# Fitting an antibody to a DMP19 domain

A tyrosine sits on one helix of this target, flanked by asparagines and ringed more distantly by acidic side chains. The target is the DNA mimic protein DMP19 C-terminal domain-containing protein from Acidobacteriaceae, possibly just one domain of it, and the binder is an antibody Fv. Every structure and outcome here came from computer prediction, with nothing measured in a lab.

Target sequence: MEKSQLDLAAEAVYKKLDEVGGDPTKLPPVLQPVAILYTVQAMIDNGGFRYIFENDFPHTPPYSVFSNAYREIGAQEAANKLDRAVALFPFDHPEMNEEKRNEFMSTLDETSELFTLGDEVCGDESVWQRMEEYVAKHSDVFLQLNN

Starting antibody: VH: EVQLVQSGAEVKKPGASVKVSCKASGYTRNVGYAYWVRQAPGQGLEWIGEIHIKSGRINFNEKFKSRATLTVDTSTSTAYLELSSLRSEDTAVYYCARGGNFEYWGQGTLVTVSS VL: DIQMTQSPSSLSASVGDRVTITCKASQNILKVLAWFQQKPGKAPKGLIRSGSILQSGVPSRFSGSGSGTDFTLTISSLQPEDFATYYCQQDFSAPITFGQGTKVEIK

Heavy and light chain residues carry the prefixes H: and L:, and target residues have none. Numbering runs sequentially along each chain and follows no antibody scheme. Each round mutated the incumbent, the best design up to that point, and was compared with it.

Round 1. H:N101T, L:R49K and L:S50H came together. H:N101, in CDR-H3, had hydrogen-bonded to the tyrosine, Y51, and rested against it. The framework residue L:R49 had formed a salt bridge with E54 while lying against the similarly charged R50, and L:S50 in CDR-L2 had only grazed E54. Predicted binding was reduced, and the starting design stayed. The variant could not be placed reliably on the target, so its contacts were unknown, and no single mutation could be blamed.

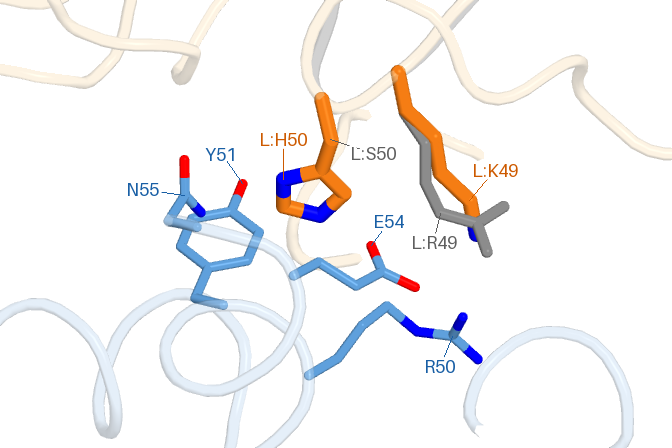
L:R49K and L:S50H near R50, Y51, E54 and N55, with the variant laid onto the earlier pose, old side chains in gray, new ones in orange and target residues in blue. The close-ups each come from a single predicted structure, whose polar contacts are dashed; the text counts only contacts that most of the models share.

Round 2. L:R49E reversed the charge of the arginine that paired with E54 and sat close to R50. Predicted affinity was much lower, and the mutation was dropped. No trustworthy pose emerged. A glutamate might have complemented R50, but it would also have faced E54 with a like charge, and the salt bridge to E54 probably mattered more.

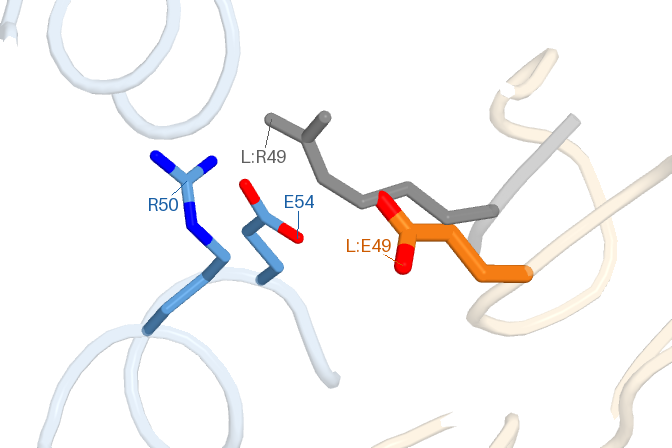
L:R49E beside R50 and E54.

Round 3. H:Y33K was combined with L:L30I and L:I96V. H:Y33 in CDR-H1 had leaned on D45 and N46, L:L30 in CDR-L1 had touched P58, and L:I96 in CDR-L3 had made no lasting contact. The trio was predicted to strengthen binding and became the incumbent. H:K33 stayed against D45 and hydrogen-bonded to N46, while L:I30 reached M43, N55, F57 and P58. L:V96 remained out of contact, and H:R29 lost a salt bridge to E110. Both a positive side chain near an aspartate and broader nonpolar packing could have helped, but their shares could not be separated.

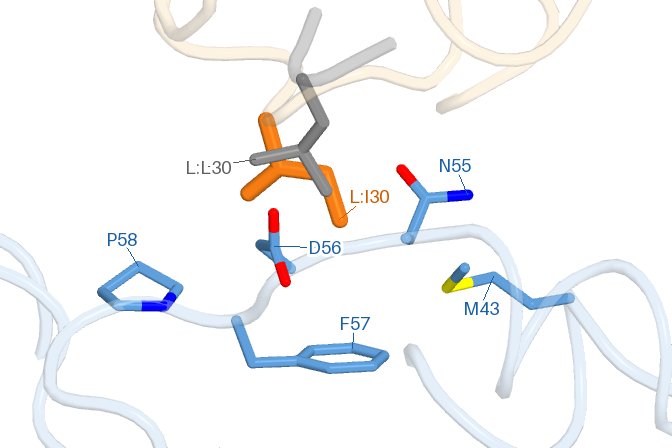
L:L30I with M43, N55, D56, F57 and P58.

Round 4. H:H52M replaced a CDR-H2 histidine that lay against D45, C122 and G123. Predicted binding improved greatly, and the methionine was carried forward. It touched D45 and G123 but no longer C122, and nearby H:R57 gained a salt bridge with D45. A flexible chain may have fitted this spot better than a rigid ring, though the contacts alone hardly explained so large a gain.

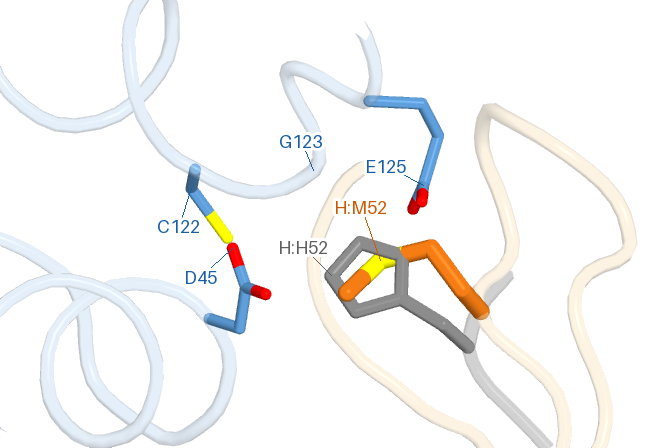
H:H52M among D45, C122, G123 and E125.

Round 5. H:V31T put a hydroxyl on a CDR-H1 side chain that rested on D119. Predicted binding was essentially unchanged, so the incumbent kept its valine. The threonine held the same contact and added a hydrogen bond to D119, while H:K54 came up against G123. Polar groups must give up water to pair with each other, which may be why the new bond brought no clear benefit.

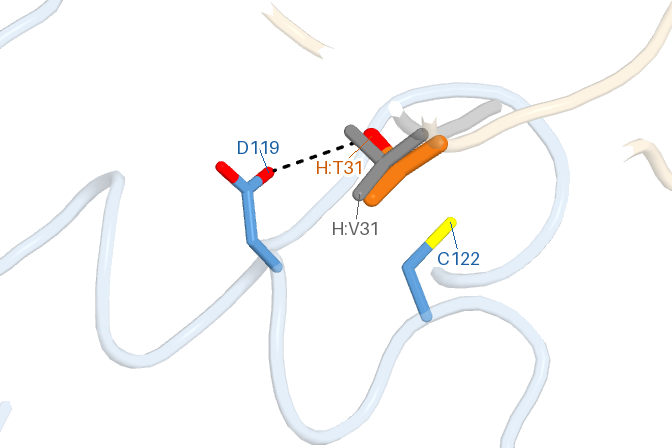
H:V31T near D119 and C122.

Round 6. L:I53A shortened a CDR-L2 side chain that lay against E54. The mutation was predicted to destabilize the complex and was set aside. Alanine made no persistent contact, L:I30 slipped off M43 and N55, and the backbone of H:N101 lost its hydrogen bond to Y51. New hydrogen bonds from H:Y35 to N46 and from L:S50 to N55 did not compensate. The isoleucine's bulk probably helped seat the light chain.

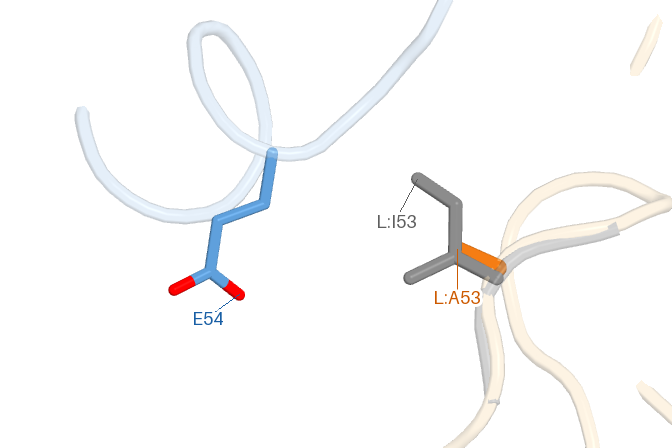
L:I53A beside E54, with the old binder laid onto the new pose.

Round 7. L:F92L exchanged a CDR-L3 ring that touched T39 for a branched aliphatic side chain. Predicted affinity stayed about level, and the phenylalanine remained. Leucine settled against M43 instead, while L:I30 lost its own contact with that methionine. One nonpolar contact seemed to stand in for another, suggesting that the ring itself was dispensable.

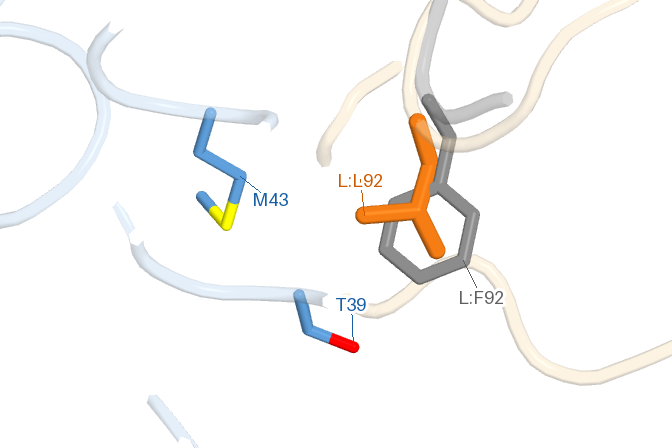
L:F92L near T39 and M43.

Round 8. L:K31H altered a CDR-L1 lysine with two jobs: its side chain formed a salt bridge with E98, and its backbone hydrogen-bonded to N55. Predicted binding was sharply reduced, leaving the incumbent in place. Histidine lay against D56 and made neither interaction, and L:I30 lost M43 and N55. Shorter and mostly neutral, histidine probably could not hold E98, and the neighboring part of the loop appeared to loosen with it.

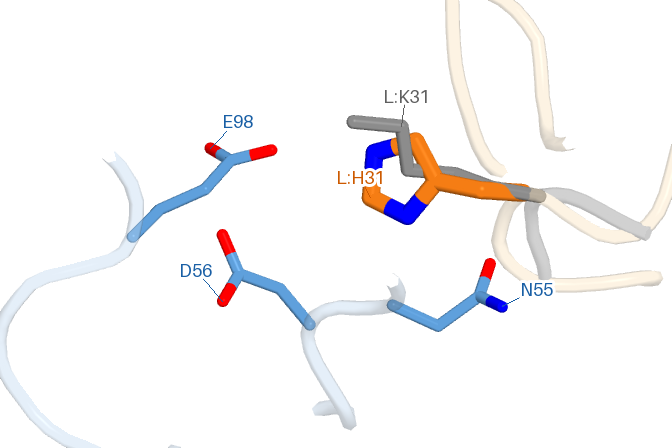
L:K31H with N55, D56 and E98.

Round 9. H:G100A added a methyl group to CDR-H3 where glycine had just brushed N46, G47 and Y51. This was predicted to weaken binding, and glycine was retained. The alanine pressed on Y51, and two backbone hydrogen bonds disappeared, from H:N101 to Y51 and from L:K31 to N55. H:R29 gained contacts with E110 and D119, and H:Y35 bonded to N46, yet these did not offset the loss. Even a methyl may have kept the loop from approaching closely.

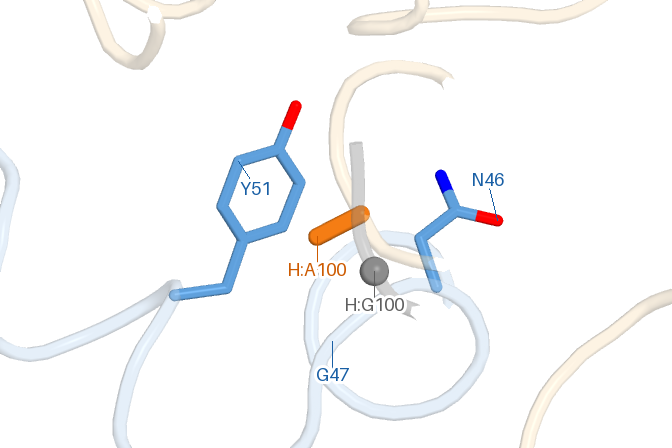
H:G100A near N46, G47 and Y51.

Round 10. L:F92D placed a negative charge where phenylalanine had rested on T39. Predicted affinity fell steeply, and the variant was discarded. Aspartate found no steady partner, L:I30 left M43 and N55, and L:K31 lost its backbone bond to N55. Given that leucine had been tolerated, the position seemed to need nonpolar bulk, and a carboxylate was probably doubly unwelcome on an acidic target.

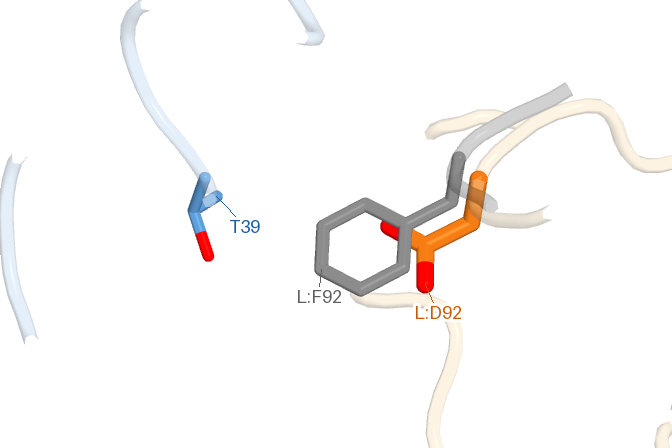
L:F92D beside T39.

Round 11. L:R49T swapped the framework arginine, still paired with E54 and close to R50, for a short neutral residue. It was predicted to destabilize the complex severely, so the arginine stayed. The variant had no dependable pose. Threonine would have removed any repulsion from R50 without adding a negative charge, so this result and that of L:R49E both pointed to the loss of the arginine's reach and charge toward E54.

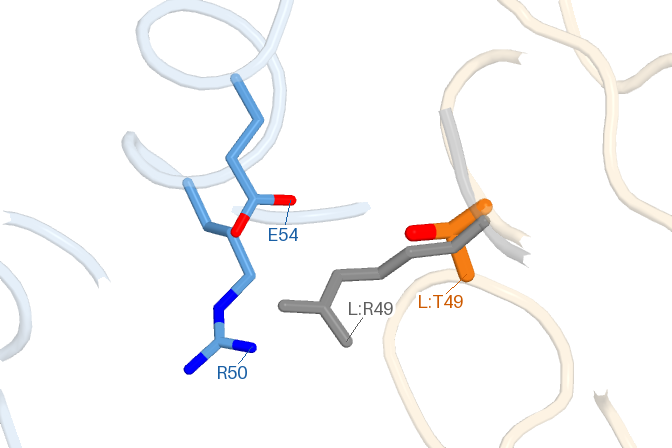
L:R49T near R50 and E54, with the variant laid onto the earlier pose.

Round 12. H:N101G removed a CDR-H3 side chain that touched Y51, at a position that hydrogen-bonded to it through both side chain and backbone. Predicted binding improved, and this variant became the incumbent. Glycine kept the backbone bond to Y51. Next door, H:G100 formed a backbone-to-backbone hydrogen bond with N46, while H:Y35 also bonded to N46 and H:R29 settled on D119. Losing the side chain probably let the loop sit closer to the helix, which would also fit the result for H:G100A.

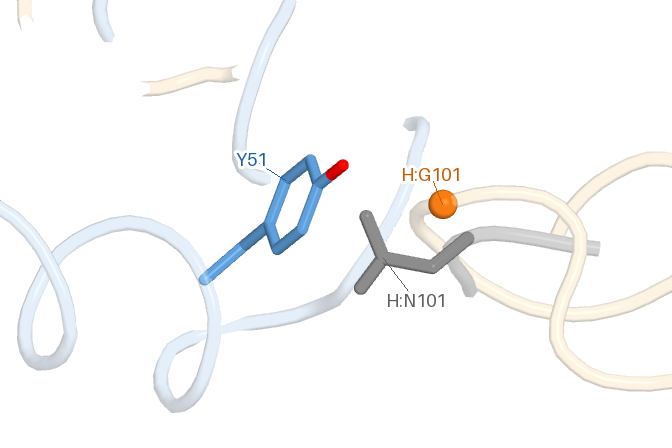
H:N101G beside Y51.

Round 13. H:G101R put a long, positive side chain on the residue whose backbone bonded to Y51. The predicted affinity was far lower, and glycine held its place. Arginine lay against Y51, but the backbone bond was gone. So were the hydrogen bond from H:Y35 to N46, a salt bridge from H:E103 to R50, and the contact of L:V32 with M43. Bulk likely pushed the surfaces apart, and a positive charge near R50 may have added to the cost.

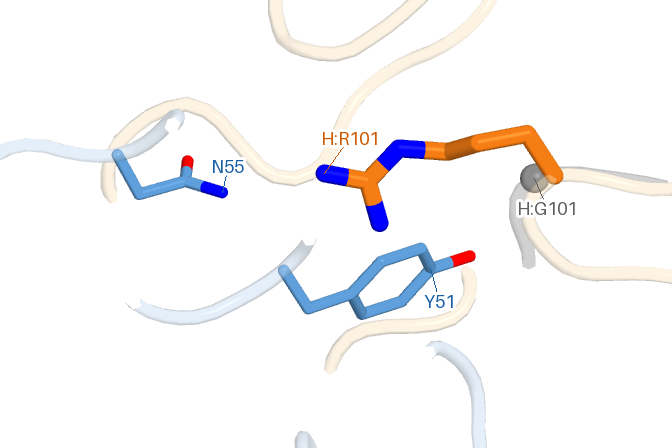
H:G101R near Y51 and N55.

Round 14. H:G101Y arrived with L:I30G and L:V32I. H:G101 had made its backbone bond to Y51, L:I30 had spanned M43, N55, F57 and P58, and L:V32 in CDR-L1 had touched M43 and Y51. Together they were predicted to weaken binding, and none was kept. The new tyrosine preserved the backbone bond, rested on Y51 and hydrogen-bonded to N55. However, L:G30 lost steady contact and L:I32 touched only M43. The bonds from H:Y35 and H:G100 to N46 vanished, as did the H:E103 salt bridge to R50. Crowding in CDR-H3 and lost packing in CDR-L1 were both plausible causes.

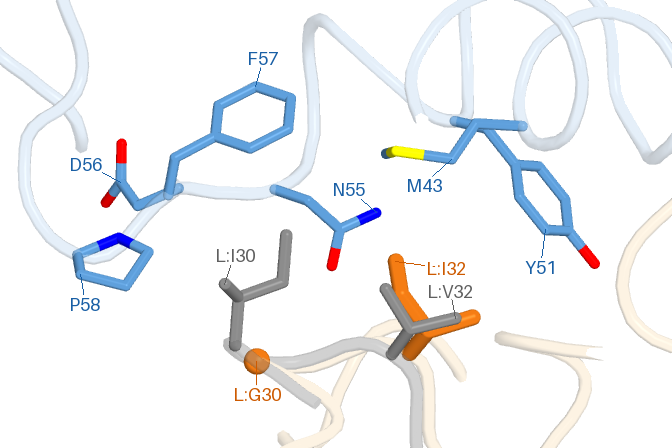
L:V32I and L:I30G with M43, Y51, N55, D56, F57 and P58.

Round 15. H:K54Q was joined by L:S50R and L:I53L. H:K54 in CDR-H2 had hydrogen-bonded to the backbones of D119 and C122. L:S50 had by now formed a hydrogen bond with E54, and L:I53 had touched E54 and N102. Predicted binding was greatly reduced, and the incumbent stood. H:Q54 kept only the C122 bond, L:R50 lay against N55, and L:L53 scarcely reached E54. L:I30 also lost M43 and N55, and L:K31 lost its bond to N55. A disturbed fit around E54 and N55 may have been responsible, but no mutation was tested alone.

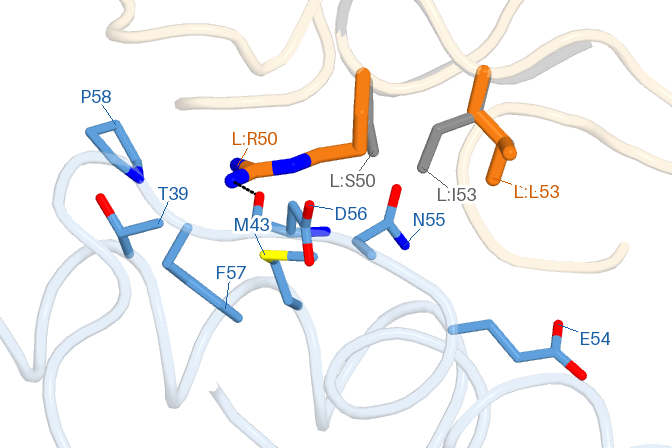
L:S50R and L:I53L with T39, M43, E54, N55, D56, F57 and P58, the old binder laid onto the new pose.

Round 16. H:R57S trimmed a CDR-H2 arginine that lay against E125 and formed a salt bridge with it. Predicted binding was practically unchanged, and the arginine was kept. Serine made only glancing contact with E125. The salt bridge apparently contributed little, perhaps because water competed well for both charges.

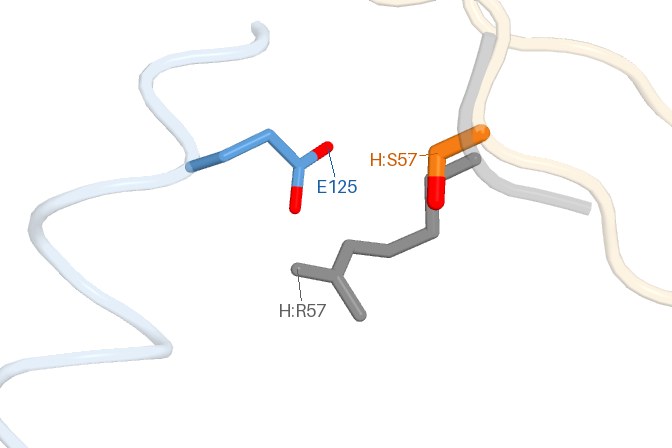
H:R57S beside E125.

The best design overall was the one from round 12, carrying H:Y33K, H:H52M, H:N101G, L:L30I and L:I96V. Its predicted affinity was much higher than that of the starting antibody, and its interface was modelled with confidence.

Final antibody: VH: EVQLVQSGAEVKKPGASVKVSCKASGYTRNVGKAYWVRQAPGQGLEWIGEIMIKSGRINFNEKFKSRATLTVDTSTSTAYLELSSLRSEDTAVYYCARGGGFEYWGQGTLVTVSS VL: DIQMTQSPSSLSASVGDRVTITCKASQNIIKVLAWFQQKPGKAPKGLIRSGSILQSGVPSRFSGSGSGTDFTLTISSLQPEDFATYYCQQDFSAPVTFGQGTKVEIK

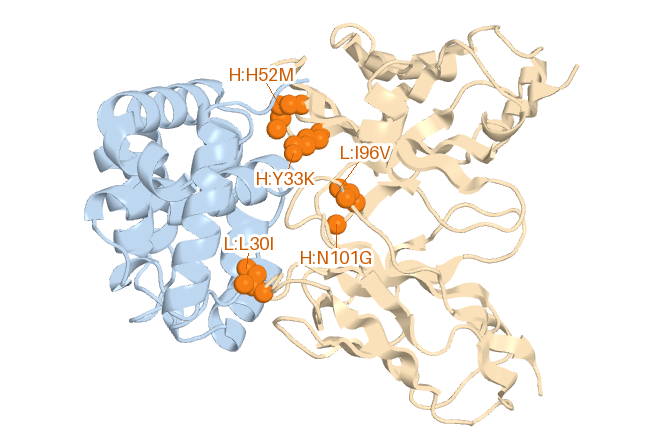
The whole final complex, with the target in pale blue, the binder in pale orange and side chains that differ from the start as orange spheres.

At the center of this site, the predictions favored a close backbone approach to N46 and Y51. Glycines at H:100 and H:101 provided it, with H:K33, H:Y35 and L:D91 adding hydrogen bonds. Larger residues at either glycine position fared worse, even when they added contact with Y51.

Around that center, the predictions favored long, positive side chains at L:49 for E54 and at L:31 for E98. They also favored nonpolar ones: methionine at H:52 against D45 and G123, isoleucine at L:53 against E54, and phenylalanine or leucine at L:92 near T39 and M43. Isoleucine at L:30 probably helped too, since its contacts with M43 and N55 were lost in many variants predicted to bind more weakly, though it was never changed alone. An extra hydrogen bond to D119 and the salt bridge to E125 made little difference. The changes to avoid, by these predictions, were crowding Y51, removing the positive partners of E54 and E98, shrinking L:53, and placing an acid at L:49 or L:92.